Student: The target is the tryptophan synthase alpha chain from Nannocystis.

Target sequence: MRGASLFGSFVFVSSLALGSCGPPPPPGYCAGPVCGCSGGDNCVLDCPAAGCDAECHDVSNCDAGCGDMCNLSCHNNSNCDLECGDACSVDCESVSNCEVACGADCAVDCRNLSNCDVVMISGEASCEGVGSCEIRCALPDGSTEPASDCGDGRFSCPVGSC

Starting binder: MSILERLRRALARRPNAEAVIDRLTPEVLRYLEELLDARPGYSIYAGTFEIREDGDIDLLIALSNPQRPARGRRMIIILLRIRDGRIVERRVLR

The predicted pose of the binder on its target:
Amino acid sequence: MRGASLFGSFVFVSSLALGSCGPPPPPGYCAGPVCGCSGGDNCVLDCPAAGCDAECHDVSNCDAGCGDMCNLSCHNNSNCDLECGDACSVDCESVSNCEVACGADCAVDCRNLSNCDVVMISGEASCEGVGSCEIRCALPDGSTEPASDCGDGRFSCPVGSC
Amino acid sequence: MSILERLRRALARRPNAEAVIDRLTPEVLRYLEELLDARPGYSIYAGTFEIREDGDIDLLIALSNPQRPARGRRMIIILLRIRDGRIVERRVLR
């Protein structure tokens, strides 16, 4: 093994880092339905299938996208931008800004943030310790309207669904 | 309510759901029952499936416990590959 002759140990370390998973770690990776990222500046997680677990933490910015029936978790970041389909569970905690776009039957939890913005067709969102909590319901014509305020920091879509 | 009826409800909005349900053996239903029995308070929250070109079915079931605090409402995701009504591959995400 010449390892490029000048840098033998470097070659072997590089080879081991090339595992056969999805996007290279860091900032993000997917191993089948499990995706994660931590320790970098920016993360992009793109889970191509339904039924994924995706987690971003300890990064500056996290963009995560998923299909239906996913768990998305974002914590200890500056910003999170999360997109999901139907029947998703989304958790934002201890970030500055969390933006969520979701479909039907979603559950979104925002805790200890400055700004939580959620757009969903239907479902529930909760805010605890959130400076600005803006929860909106998506309508078939592409517009949005404010979600029903169900009290105690809980919001629901469609309007009137409390 | 039986596990079969709960599964039928979870898949009701998907096209071809009854054809998929009719192809499940008691083995699949018992496995789902065992998972729910091991997790008090959890119920089937959602489900979907794909019928692969080779005829295998990828069945996806999400379990949730609506009585937990919002942070504890994380879904348990069950992924099954079903061939001839039997589980040939399974994965549970927590």
């Amino acid at each position: 093994m010449r390892g490029a002759s000048l840098f033998g140990s470097f070659v072997f370390v590089s080879s081991l880092a090339l595992g056969s998973c999805g996007p290279p770690p860091p900032p993000g990776y997917c191993a089948g339905p499990v995706c994660g990222c931590s320790g970098g500046d920016n993360c992009v997680l793109d889970c191509p299938a339904a039924g994924c677990d995706a987690e971003c933490h300890d990064v500056s910015n996290c963009d995560a996208g998923c299909g239906d029936m996913c768990n998305l978790s974002c914590h200890n970041n500056s910003n999170c931008d999360l997109e999901c389909g139907d029947a998703c569970s989304v958790d934002c905690e201890s970030v500055s800004n969390c933006e969520v776009a979701c479909g039907a039957d979603c559950a979104v939890d925002c805790r200890n943030l400055s700004n939580c913005d959620v757009v969903m067709i239907s479902g529930e969102a909760s805010c605890e310790g959130v400076g600005s909590c803006e929860i909106r319901c998506a309508l078939p014509d592409g517009s949005t309207e404010p979600a029903s305020d169900c009290g105690d920091g809980r919001f629901s879509c469609p309007v009137g669904s409390c | 309510m039986s596990i079969l009826e709960r599964l039928r409800r979870a898949l009701a909005r998907r096209p071809n759901a009854e054809a998929v349900i009719d192809r499940l053996t008691p083995e699949v239903l018992r496995y789902l029952e065992e998972l729910l029995d091991a997790r008090p308070g959890y119920s089937i929250y959602a489900g979907t499936f794909e019928i692969r070109e080779d005829g295998d079915i990828d069945l996806l079931i999400a379990l949730s416990n609506p009585q937990r605090p919002a942070r504890g409402r994380r879904m348990i995701i069950i992924l099954l590959r079903i061939r001839d009504g039997r589980i040939v591959e399974r994965r549970v995400l927590r």

Tutor: Every structure and outcome here is computed, and none has been confirmed by experiment.

Student: What happens with M75D and R94H in the binder?

Tutor: Computed binding goes down sharply, and no reliable pose remains. M75 lies across the target's M69, C70, N71, A87, C88 and S89, while R94 only grazes the target's D53. A short, charged aspartate probably cannot replace that broad packing, though neither mutation is tested alone.

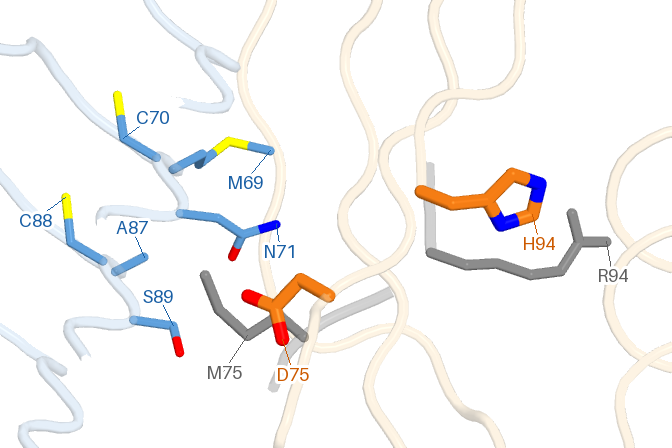
M75D and R94H near target M69, N71 and A87, with old side chains gray, new ones orange and target residues blue. These views use one predicted model apiece and draw its polar contacts as dashes; the text follows the consensus of the predictions, so the two can differ.

Student: And R52L with R71N?

Tutor: This mutant is far less likely to bind, by the model, which cannot place it with confidence. R52 has no stable contact, but R71 forms a salt bridge with the target's E93, which neutral asparagine cannot do.

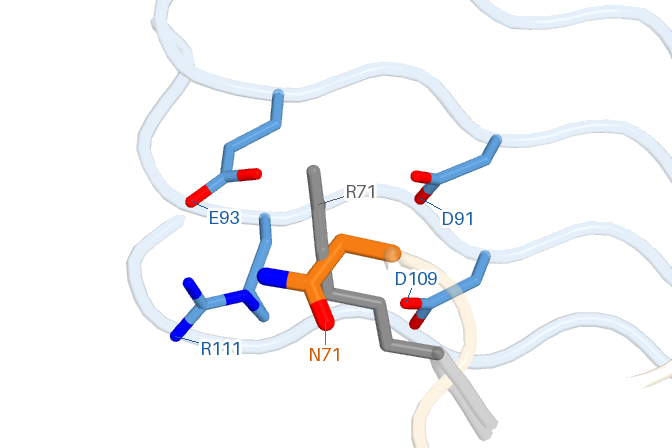
R71N overlaid on the earlier pose, near target E93 and R111.

Student: What about R73A and R91D?

Tutor: They come out behind in the prediction, with an uncertain pose. R73 pairs with the target's E124, and R91 rests on its P33. Losing either contact, or adding negative charge near an acidic surface, could be responsible.

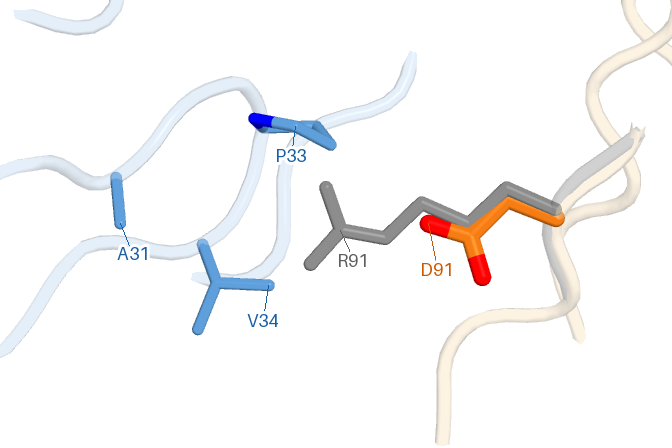
R91D overlaid on the earlier pose, near target P33 and V34.

Student: How does R71V fare alone?

Tutor: It is predicted to be very harmful, and no dependable pose emerges. Valine, like asparagine, gives up the bridge to the target's E93. Arginine's reach and charge seem valuable in this loop, despite the target's positive R111 nearby.

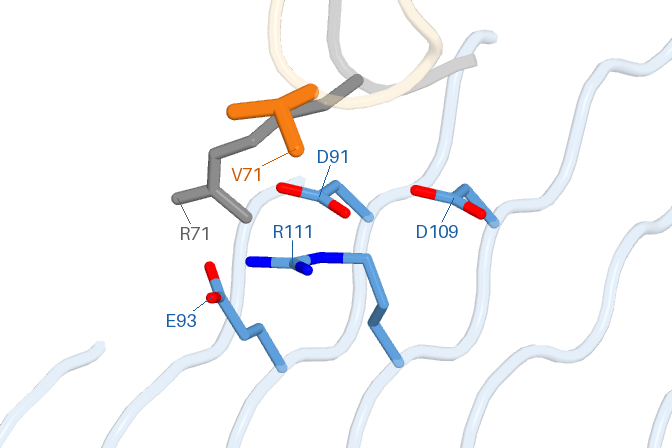
R71V overlaid on the earlier pose, near target E93, D109 and R111.

Student: What do A62V and L93I do?

Tutor: The modelled interface deteriorates badly, leaving no trustworthy pose. A62 brushes the target's M69, and L93 packs against its P33. Both new side chains branch close to the backbone and may fit poorly, but their effects cannot be separated here.

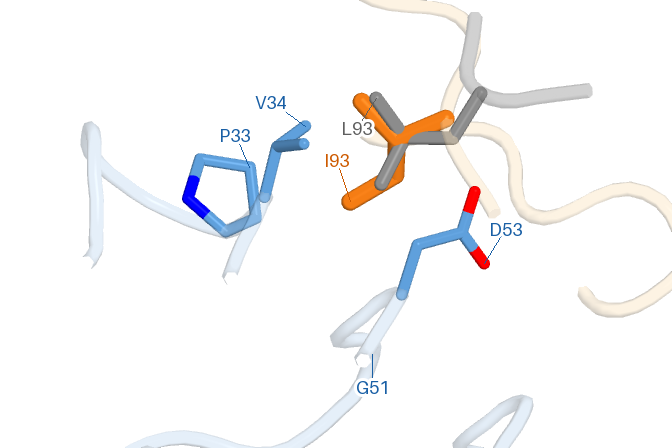
L93I overlaid on the earlier pose, near target P33 and D53.

Student: And Y45F with A70I?

Tutor: The modelled interface improves, and this mutant replaces the starting design as the running best. A70 touches only the target's D109, whereas I70 covers A107, V108, D109, E124, A125 and S126. F45 loses tyrosine's hydrogen bond to the backbone of target D105 but packs against that residue and A87. Binder D58 and L79 also pick up the target's L6. The wider nonpolar cover at 70 is a plausible cause, though F45 may contribute.

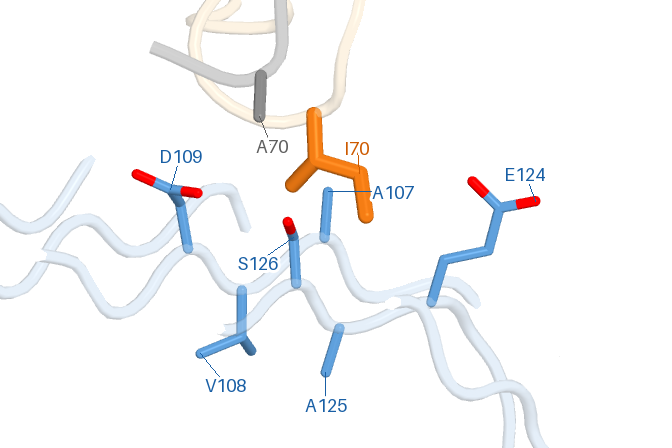
A70I among target A107, V108, D109 and E124.

Student: What if that design takes E53M and I70S?

Tutor: Computed binding drops steeply. Binder position 53 has no lasting contact either way, while S70 retains only the target's D109. Packing on the target's L6 and F7 is lost too. A small polar side chain apparently leaves the patch under position 70 uncovered.

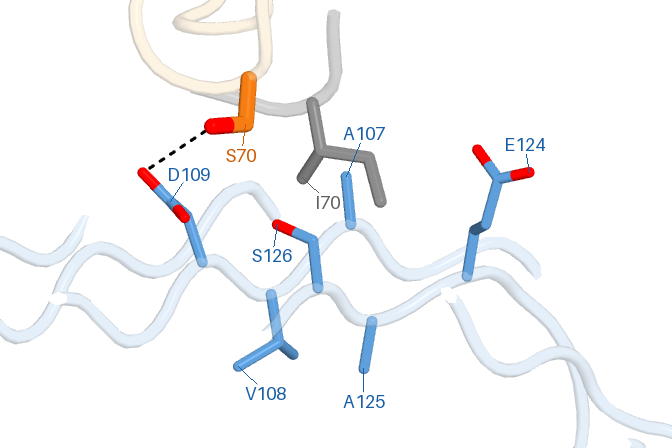
I70S beside target A107, D109 and E124.

Student: How about L60I and R91A?

Tutor: The pair comes out ahead in the prediction and becomes the running best. I60 keeps the target's L6, A50 and M69 but leaves G51, and A91 gives up arginine's contacts with F7 and P33. Those losses don't explain the gain, although isoleucine generally suits a strand like the one holding position 60.

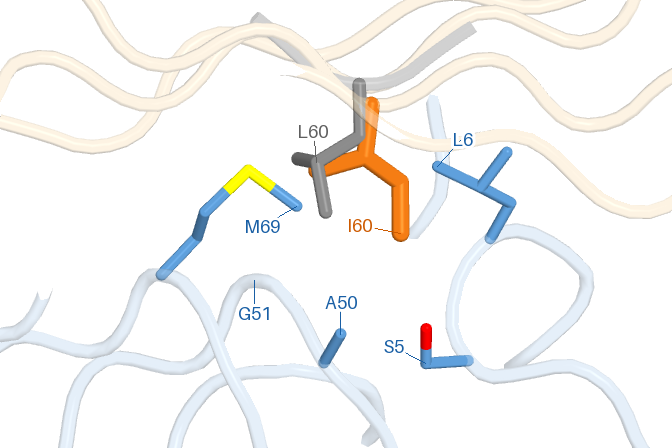
L60I near target L6, A50, G51 and M69.

Student: What comes of R90W and R94K?

Tutor: They are predicted to be harmless, with no real gain, so they are not kept. Neither residue at 90 holds on to the target, and K94 skims the target's D53 as arginine does. A new salt bridge from binder R71 to target E128 brings no evident benefit.

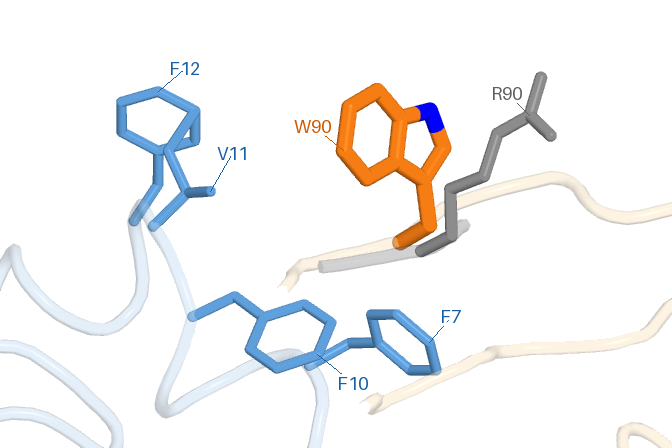
R90W with target F7, F10, V11 and F12.

Student: And F45N with E89F?

Tutor: That mutant is less likely to bind, by the model. N45 scarcely reaches the target's A87 and loses D105, while position 89 packs on the target's F7 before and after. Losing the ring at 45 is the likelier cause.

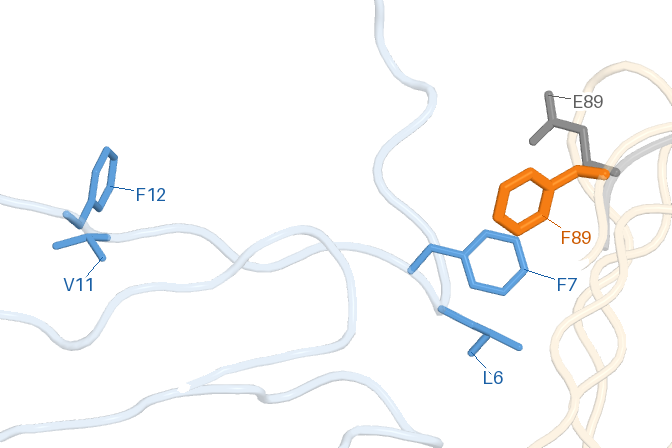
E89F near target L6 and F7.

Student: What does A46E do?

Tutor: Computed binding falls a long way, and the pose becomes unreliable. A46 sits against the target's M69. Glutamate would bring bulk and charge to that nonpolar contact, with the target's acidic D68 and D86 nearby, so crowding and repulsion are both plausible.

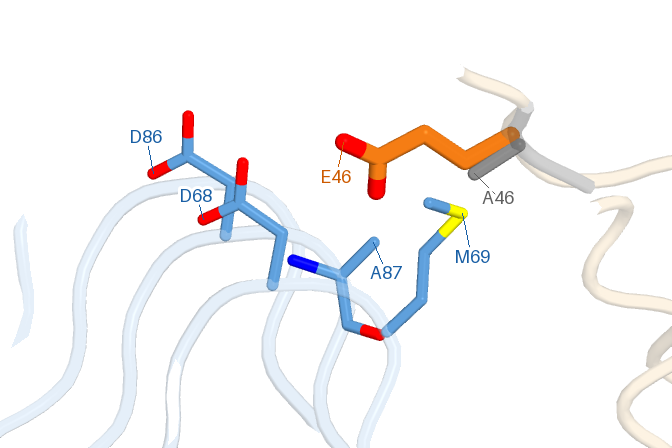
A46E overlaid on the earlier pose, near target D68, M69 and D86.

Student: And I77M?

Tutor: The modelled interface deteriorates. I77 rests on the target's G51, and methionine extends to M69 and C70 as well. However, binder M75 loses target S89, and binder L93 trades D53 for V34. The longer chain may disturb its neighbors' fit.

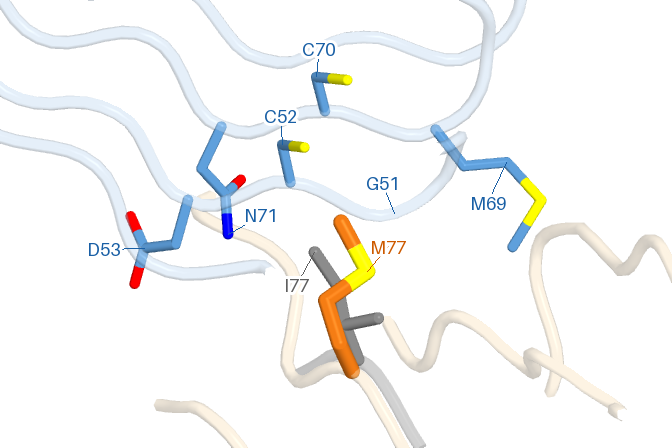
I77M near target G51, M69 and C70.

Student: What about A62V by itself?

Tutor: It is predicted to be harmful. Valine still touches the target's M69, but binder I60 no longer does, which suggests there is little spare room around that methionine. This may account for part of the earlier loss with L93I.

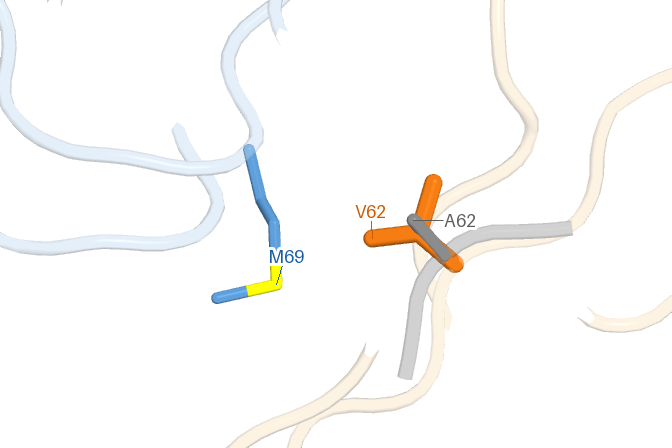
A62V beside target M69.

Student: How do R81L and L93F fare?

Tutor: They come out behind in the prediction. L81 loses arginine's contact with the target's F7, and F93 keeps P33 but swaps D53 for V34. Binder D58 also leaves the target's L6. Either mutation could be loosening this edge.

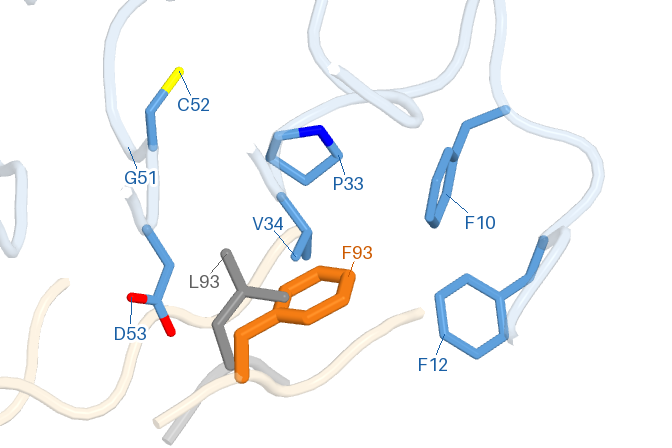
L93F near target P33, V34 and D53.

Student: And A46F with L93T?

Tutor: The model makes this mutant much less likely to bind. F46 adds the target's D86 and A87 to M69, T93 keeps P33 and D53, and binder R13 gains salt bridges to D86 and D105. Yet binder M75 loses target S89, and D58 loses L6. The ring may shift the binder, or threonine may pack less well; the contacts alone don't explain so large a drop.

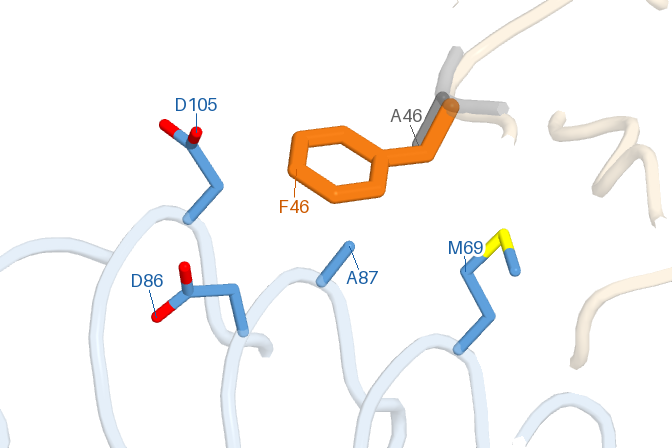
A46F near target M69, D86 and A87.

Student: What happens with R81M and R90M?

Tutor: Computed binding goes down. Position 81 moves from the target's F7 to R2, binder E89 also loses F7, and position 90 stays out of contact. Both mutants that replace R81 lose ground, hinting that it helps, though each carries a second mutation.

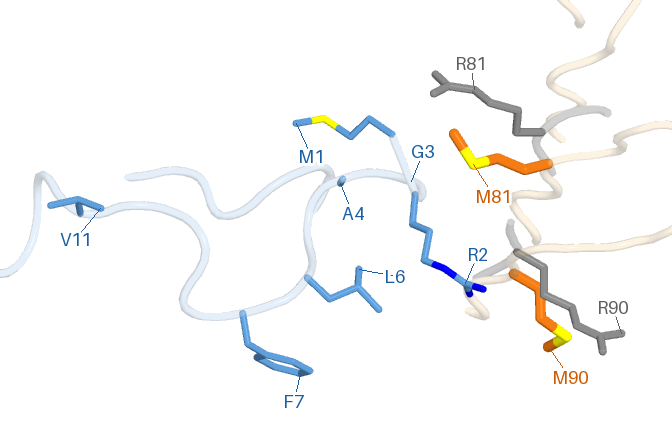
R81M and R90M with target R2, L6 and F7.

Student: And I70V?

Tutor: It is predicted to be helpful, and it is kept. Valine holds all of isoleucine's target contacts except A125, and binder R73 now packs on the target's A107. The slightly smaller branched side chain may cover the patch while letting the loop settle closer.

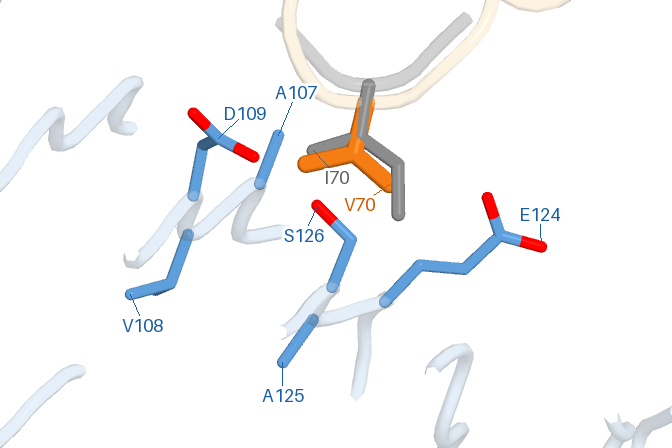
I70V among target A107, D109, E124 and S126.

Student: Which design is best overall?

Tutor: That last mutant, which carries Y45F, L60I, A70V and R91A relative to the start. It comes out far ahead of the starting design in the prediction, with a confidently modelled interface.

Final binder: MSILERLRRALARRPNAEAVIDRLTPEVLRYLEELLDARPGYSIFAGTFEIREDGDIDLIIALSNPQRPVRGRRMIIILLRIRDGRIVERAVLR

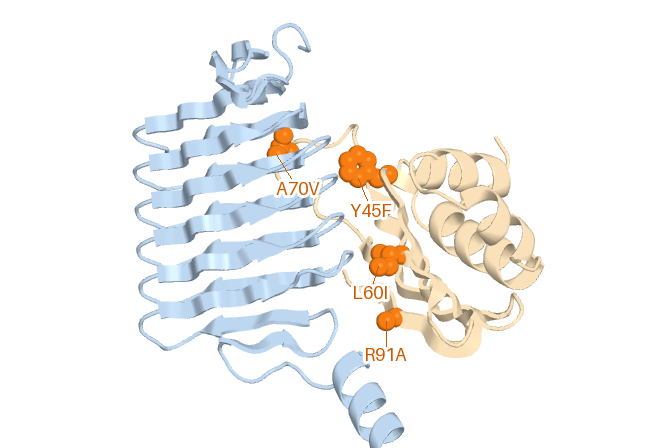
The final complex, with the target pale blue, the binder pale orange and side chains that differ from the start as orange spheres.

Student: So what does this target want from a binder?

Tutor: The predictions favor closely fitted nonpolar side chains flanked by arginines. In the binder's loop, position 70 does best with a branched nonpolar residue, valine ahead of isoleucine, over the target's A107 to D109, E124 and S126. M75 spans the target's M69 to N71 and A87 to S89. Arginine is favored at 71, while R73 and R74 pair with the target's E124 and D53.

On the binder's strands, the predictions favor a ring at 45, small alanines at 46 and 62 with I60 around the target's M69, I77 over its G51, and L93 against its P33. They argue against charge or extra bulk near M69 and against removing R71. With less certainty, since these mutations come in pairs, they also disfavor short polar residues at 45, 70 and 75. Extra contacts appear to help only when the neighboring side chains keep their fit.